The target was an ASCH domain-containing protein, or possibly a single domain of one. Its site was a mostly helical surface with adjoining loops, where hydrophobic side chains lay among polar and acidic ones.

Target sequence: MKDRIKFNDAMLAAVMDGRKTQTRRPIEPQPKVTEEELRKLGAWQEGYTLSEQVCSAWRHGFVDVDCPYGEIGDIINVADKDGNIKGKIEITDVWLQQVNDISESDAKAEGFDGKLNSCTSDFAAVWIGVYGIDSWMNNDWVWVIEFKKAS

The starting design was a 70-residue minibinder: MTEREERLQKVLETLKEINEEQQKAIKAAGGDNPEFDRKYIELEFQPDERIRFPRRQVEAVIDAIQLFLQ

Predicted complex (target, then binder):
């Protein structure tokens, strides 16, 4: 388990101001689950996305992975890029999804204001800058951590 | 231009065509086409590798690739 979560200066300011209430971090190692494999197993449910089906399986205990930052109710330290603690947050929700499934409202909760075309475009550009174009193009799996400022 | 950048440029061109077709379909449907809400675009990105992302994200993906190639 990690004892702190780091943000760059802009995102740290957004967290401390209450504008940022979600953050996404890549799952390590990346899951290899596909629709084709789920169909072969007879586990595919029509009308749901891959993200929804995998997250449901995870919530019901069929996937044994844990978010490395914690679980609902945990209070964790918020740090700058150098690791200096600047505050605390309380985790209010945790789920997993593929990164491209982010909604516009969730991109706003990530702290973006739509300077490009949308909050989602802003998020994608920052994601690519931090994790690389391949992460975005492969539609990598992420932990989504929702939180509120604790102090 | 690297081989990866050339592949991204081809993907970008294909996505722009898809976006034009989607915008025409949305306009023809009166500005709301729920058929796109839960459907995916699937394209070849690298040899023997296909990429897959939601159709509703096509413009965000275009924007991100354009910025990266700048």
């Amino acid at each position: 388990m990690k004892d702190r979560i780091k943000f760059n200066d802009a995102m740290l300011a957004a967290v401390m101001d209450g504008r940022k209430t979600q953050t996404r971090r890549p799952i390590e190692p990346q899951p290899k689950v596909t629709e084709e494999e789920l169909r072969k197993l007879g586990a595919w449910q029509e009308g749901y996305t891959l993200s929804e089906q995998v997250c449901s399986a995870w919530r019901h205990g069929f996937v044994d992975v844990d978010c490395p930052y914690g679980e609902i109710g945990d209070i964790i330290n918020v740090a700058d890029k150098d690791g200096n603690i600047k505050g605390k947050i309380e985790i209010t929700d945790v789920w997993l999804q593929q990164v491209n499934d982010i909604s516009e409202s969730d991109a706003k909760a990530e702290g973006f204001d739509g300077k490009l075309n949308s909050c989602t475009s802003d998020f994608a550009a920052v994601w690519i800058g931090v994790y690389g174009i391949d992460s975005w193009m492969n539609n990598d799996w992420v932990w989504v951590i929702e939180f509120k400022k604790a102090s | 231009m690297t081989e990866r950048e050339e592949r991204l440029q081809k993907v970008l061109e294909t996505l722009k065509e898809i976006n034009e077709e989607q915008q025409k379909a949305i306009k023809a449907a009166g500005g709301d086409n729920p058929e796109f809400d839960r459907k995916y675009i699937e394209l070849e990105f690298q040899p023997d590798e296909r990429i897959r992302f939601p159709r509703r994200q096509v413009e965000a993906v275009i924007d991100a690739i354009q910025l990266f190639l700048q």

All structures and binding effects described here came from computation, and none was measured. The starting design had no reliably modelled position on the target.

Round 1 put isoleucine in place of Phe68, in the binder's second helix, and predicted affinity was essentially unchanged. Neither the aromatic ring nor the branched aliphatic side chain gave a well-defined complex, and the starting design was retained.

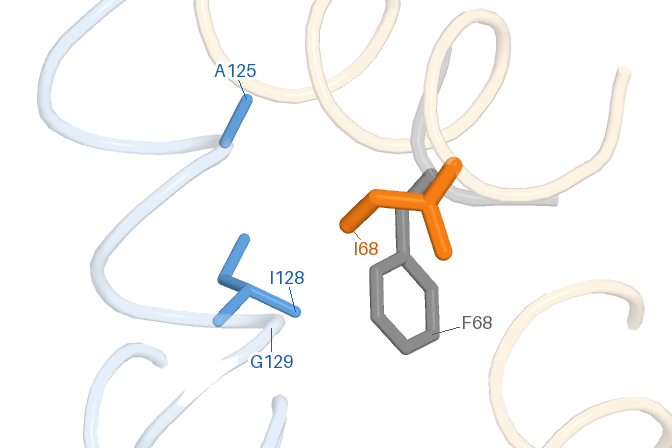
Isoleucine in place of Phe68 near target Ala125, Ile128 and Gly129, with the old binder laid onto the new pose (old side chain gray, new one orange, target residues blue). Here and below, any dashes link polar atoms that lie close in one sampled model; a bond that most other predictions lack is treated as absent in the text.

Round 2 tried methionine in place of Arg56, also in the second helix, and was predicted to destabilize the complex. The mutation removed a positive charge, but with the binder's placement uncertain, no contact could explain the result.

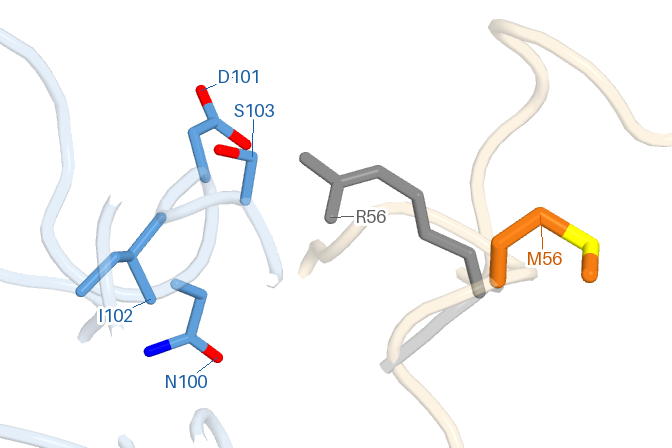
Methionine in place of Arg56, with target Asn100, Asp101, Ile102 and Ser103.

In round 3, leucine in place of Ile51 in the second strand was expected to reduce affinity. There were no dependable contacts to compare, although beta-branched residues such as isoleucine generally suit strands better than leucine does.

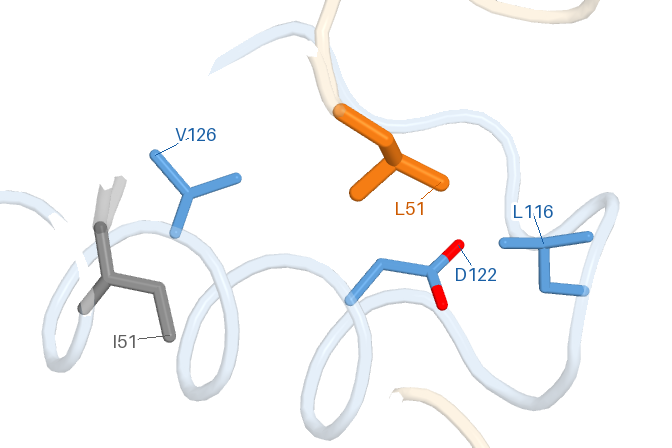
Leucine in place of Ile51, with target Leu116, Asp122 and Val126 and the old binder laid onto the new pose.

With aspartate in place of Arg4 in the first helix, round 4 was predicted to destabilize the complex. Reversing the charge might have been unfavorable near an acidic surface, but the docking remained too uncertain to tell.

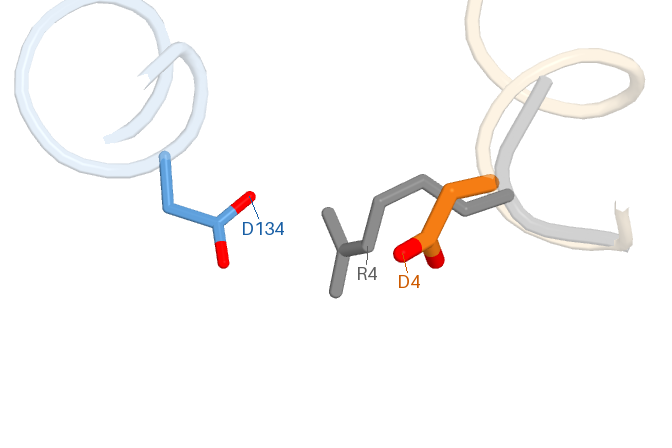
Aspartate in place of Arg4, with target Asp134.

Round 5 combined leucine in place of Tyr40 in the first strand with lysine in place of Asp63 and tyrosine in place of Phe68 in the second helix. Expected affinity fell. Without a settled complex, the loss could not be traced to any one mutation.

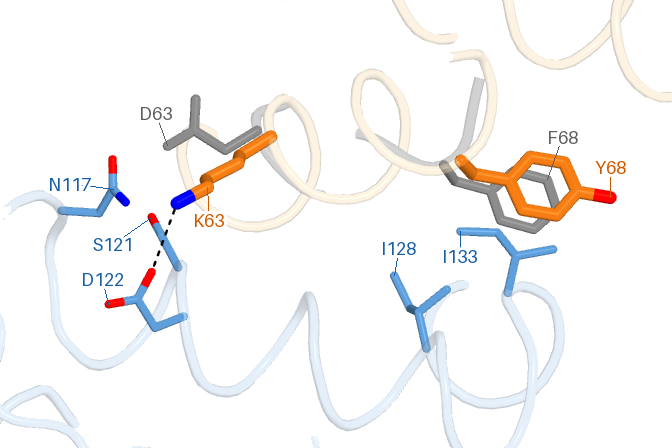
Lysine in place of Asp63 and tyrosine in place of Phe68, with target Asn117, Ser121, Asp122, Ile128 and Ile133.

Glutamate in place of Asp63 and aspartate in place of Ala64, in round 6, were predicted to destabilize the complex. They set two acidic side chains next to each other on the second helix, which still had no clear place on the target.

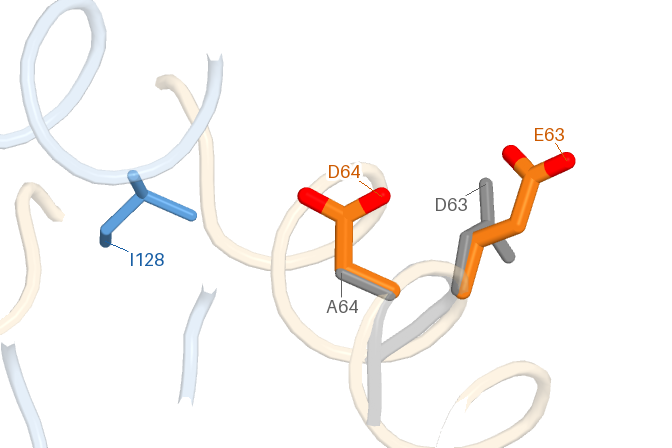
Glutamate in place of Asp63 and aspartate in place of Ala64, with target Ile128 and the old binder laid onto the new pose.

Round 7 put serine in place of Arg56, threonine in place of Ala60 and isoleucine in place of Ala64, and was expected to reduce affinity. Contacts again offered no explanation, though trading two helix-favoring alanines for beta-branched residues may have strained the second helix. The starting design remained the best design so far.

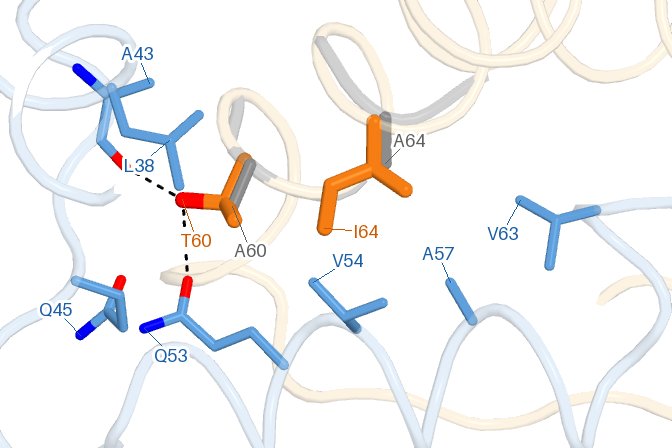
Threonine in place of Ala60 and isoleucine in place of Ala64, with target residues including Gln53, Val54 and Ala57 and the old binder laid onto the new pose.

Round 8 introduced lysine in place of Arg4 and threonine in place of Val61, and was predicted to stabilize the complex greatly. The binder now adopted a defined position, in which Thr61 on its second helix hydrogen-bonded to target Trp136, while Lys4 made no lasting contact. Threonine is about the size of valine but carries a hydroxyl, so it plausibly supplied a polar partner without adding bulk. The mutations were not tested separately, and both were carried forward.

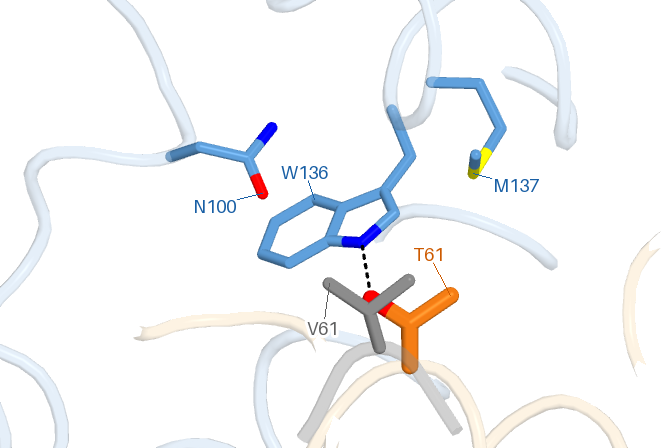
Threonine in place of Val61, with target Asn100, Trp136 and Met137.

In round 9, with asparagine in place of Arg38 and tyrosine in place of Thr61, the modelled interface deteriorated sharply. Arg38, in a binder loop, had formed a salt bridge with target Glu52, rested against Thr49 and hydrogen-bonded to the Gly47 backbone. The variant could no longer be placed reliably. A likely cause was that tyrosine was too large to reproduce threonine's bond to target Trp136, though the loop mutation may have contributed.

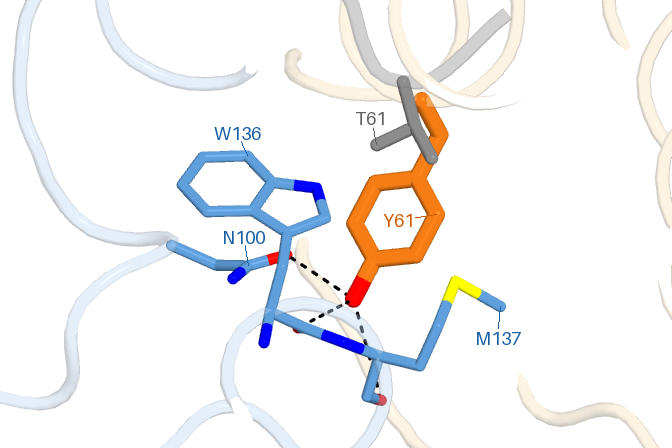
Tyrosine in place of Thr61, with target Asn100, Trp136 and Met137.

Round 10, with tyrosine in place of Leu8 and leucine in place of Ala64, was expected to reduce affinity severely. Leu8 on the binder's first helix had lain against target Ile133, and binder Ala64 against target Ala124 and Ala125. The defined binding mode disappeared, suggesting that one or both larger side chains crowded closely fitting helices.

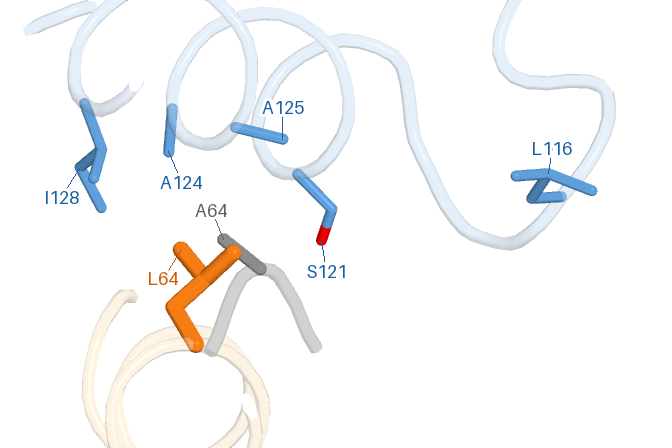
Leucine in place of Ala64, with target Leu116, Ser121, Ala124, Ala125 and Ile128.

Lysine in place of Leu15 and methionine in place of Gln57 were predicted to destabilize the complex strongly in round 11. Gln57, on the second helix, had hydrogen-bonded to the backbone of target Asn100 and Ile102 and leaned on Asn100 and Trp136, whereas the variant had no dependable placement. Leu15 had made no steady target contact, so any harm from a charge there may have come through the binder's own fold.

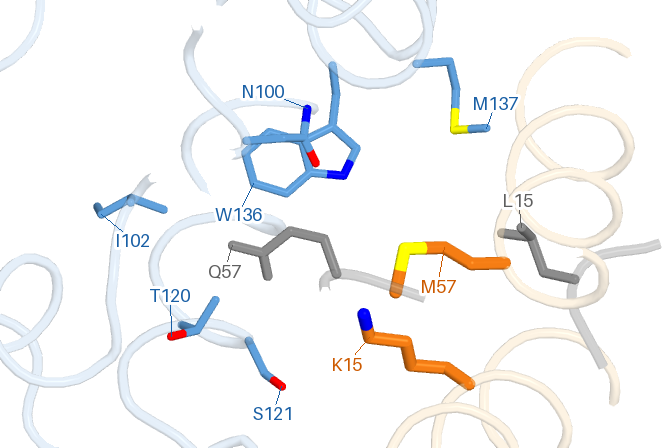
Methionine in place of Gln57 and lysine in place of Leu15, laid onto the earlier design's pose, with target residues including Asn100, Ile102, Thr120 and Trp136.

Round 12 put isoleucine in place of Phe53, in the second strand, and the modelled interface improved. The ring had pressed against target Asn100, Trp136 and Met137, whereas isoleucine only grazed Asn100 and Met137. Elsewhere, binder Lys4 gained a salt bridge to target Asp134, Leu8 reached target Met137, and Tyr40 hydrogen-bonded to target Asp101. Binder Leu43 lost contact with target Met137, as did Phe45 with target Ile133 and Asp134. The smaller, strand-favoring residue may have let the binder settle more comfortably, and this became the best design so far.

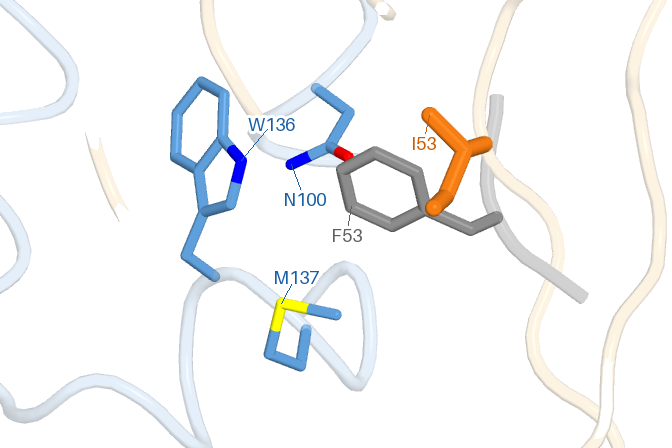
Isoleucine in place of Phe53, with target Asn100, Trp136 and Met137.

Round 13 brought leucine in place of Lys4, tyrosine in place of Phe45 and tyrosine in place of Phe68, which together were expected to enhance affinity. Position 4 exchanged its salt bridge for hydrophobic contact with target Ile133. Tyr45, in the first strand, kept the ring against target Met137 and added a hydrogen bond to Asp134, while Tyr68 covered target Ile128 as well as Ile133. Binder Asp63 also gained packing against target Leu116 and Asn117, although Thr61 drew away from target Met137 and Ala64 from target Ile128. Fuller coverage of the two isoleucines and the new hydrogen bond could each have helped, and all three mutations were kept.

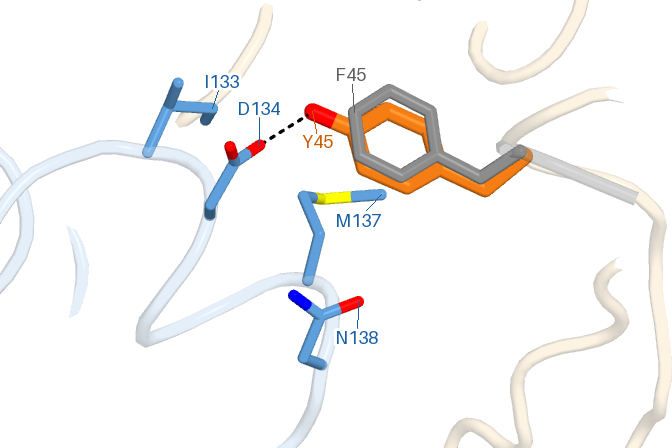
Tyrosine in place of Phe45, with target Ile133, Asp134, Met137 and Asn138.

In round 14, asparagine in place of Arg52, glutamine in place of Pro54 and valine in place of Ile65 were predicted to destabilize the complex greatly. In the second strand, Arg52 had paired with target Glu35 and Pro54 had rested on target Asn100, while Ile65 on the second helix had met target Met137. The binder lost its defined position, perhaps from giving up a charge pair, a rigid backbone and some hydrophobic reach at once.

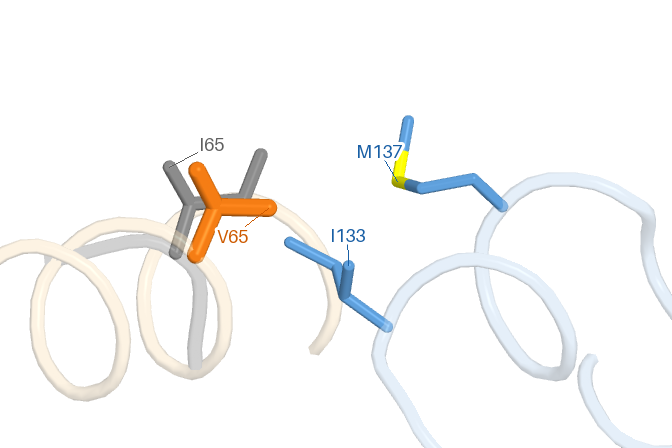
Valine in place of Ile65, with target Ile133 and Met137.

Round 15 tried arginine in place of Tyr45, asparagine in place of Glu49 and arginine in place of Glu59. Expected affinity dropped steeply, and no reliable docking remained. The two glutamates had only brushed target Asn138 and Ser121, respectively. Losing tyrosine's hold on target Asp134 and Met137 was therefore a plausible cause, though the large shift toward positive charge could also have mattered.

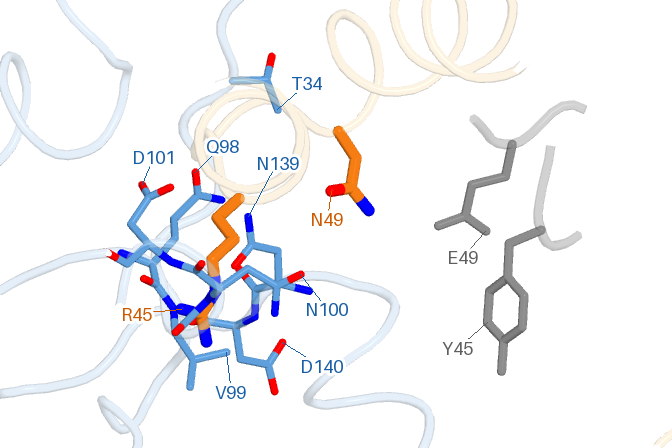
Arginine in place of Tyr45 and asparagine in place of Glu49, laid onto the earlier design's pose, with target residues including Asn100, Asp101 and Asn139.

With threonine in place of Val11 and tyrosine in place of Asp32, the modelled interface deteriorated in round 16. Position 11, in the first helix, skimmed target Met137 before and after, and loop position 32 made no persistent contact either way. Binder Tyr40 lost target Thr49, while Arg38 and Arg56 gained hydrogen bonds to the target backbone at Gly47 and Asp101, and Thr61 regained target Met137. These shifts did not readily explain the decline.

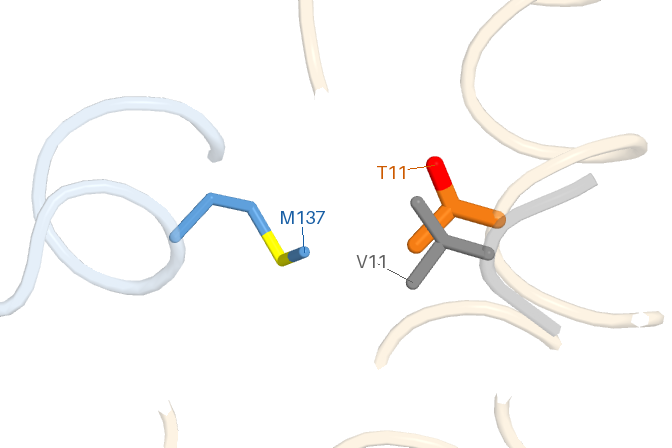
Threonine in place of Val11, with target Met137.

Round 17 put alanine in place of Arg38, phenylalanine in place of Tyr45 and phenylalanine in place of Asp63, and was expected to reduce affinity sharply. Ala38 reached neither Thr49 nor Glu52 on the target. Phe45 stayed against target Met137 but lost the bond to Asp134, and Phe63 lay against target Leu116, Asn117 and Ser121 without aspartate's hydrogen bonds to the latter two. Binder Arg56 gained a bond to the target Asp101 backbone. Since most packing survived, the missing polar interactions were the likeliest explanation.

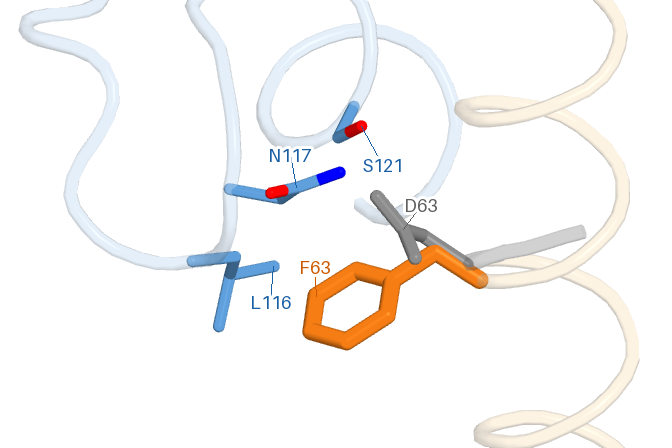
Phenylalanine in place of Asp63, with target Leu116, Asn117 and Ser121.

In round 18, glycine in place of Arg38, methionine in place of Gln57 and alanine in place of Glu59 left predicted stability about the same, and were not kept. Gly38 gave up the salt bridge to target Glu52, and position 59 still only grazed target Ser121. Binder Tyr40 and Asp63 lost packing on target Thr49 and Asn117, respectively. Met57 traded backbone hydrogen bonds for broader packing against target Ile102, Thr120 and Trp136, which may have compensated. This tolerance pointed toward Tyr61 in round 9, Lys15 in round 11 and the phenylalanines in round 17 as the costlier mutations, though the surrounding sequences differed.

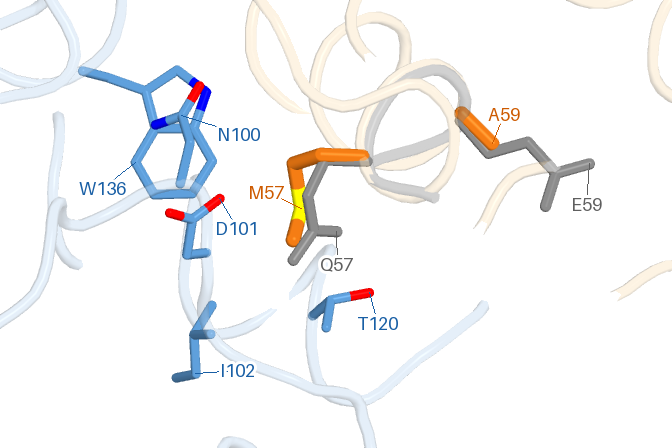
Methionine in place of Gln57 and alanine in place of Glu59, with target Asn100, Asp101, Ile102, Thr120 and Trp136.

Round 19 repeated leucine in place of Ile51, now on the design from round 13, and the modelled interface deteriorated severely. Isoleucine had sat against target Met137, whereas leucine made no steady contact and the binder docked differently. Because the two are isomers, shape and strand preference probably mattered more here than hydrophobicity alone.

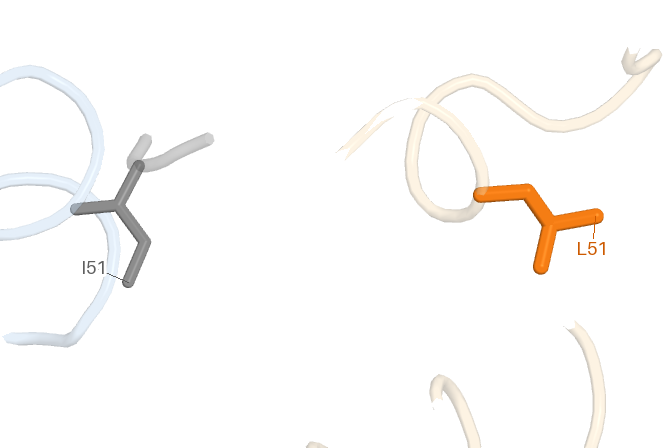
Leucine in place of Ile51, with the old binder laid onto the new pose.

The best design overall came from round 13. It differed from the start at Leu4, Tyr45, Ile53, Thr61 and Tyr68, had a confidently modelled interface, and was predicted to form a far more stable complex.

Final sequence: MTELEERLQKVLETLKEINEEQQKAIKAAGGDNPEFDRKYIELEYQPDERIRIPRRQVEATIDAIQLYLQ

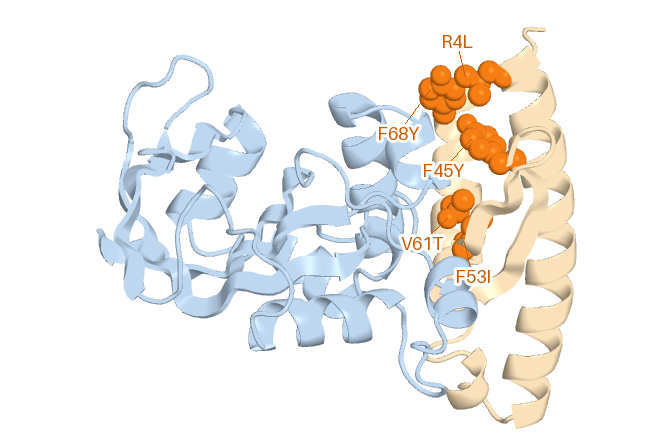
The final complex, with the target pale blue, the binder pale orange and the side chains that differ from the start as orange spheres.

Taken together, the predictions favored a binder that covered the target's hydrophobic patch: Leu4, Leu8 and Tyr68 on target Ile133, Tyr68 also on target Ile128, and Tyr45, Ile51 and Ile65 on target Met137. Around it they favored hydrogen-bonding side chains, with the compact Thr61 bonded to target Trp136, Tyr45 to target Asp134, Tyr40 to target Asp101, and Asp63 to target Asn117 and Ser121. Small alanines at binder positions 60 and 64 lay close against the target helix bearing Ser121 and Ala124, while binder Arg52 and Pro54 met target Glu35 and Asn100. Binder Arg38 and Gln57 appeared more replaceable.

Single mutations supported isoleucine over leucine at binder position 51 and over phenylalanine at 53. Less certainly, because the mutations came in groups, the predictions argued against bulk at 8, 61 and 64, a charge at 15 or 45, changing 52, 54 and 65 together, and removing the hydrogen-bonding groups at 45 and 63.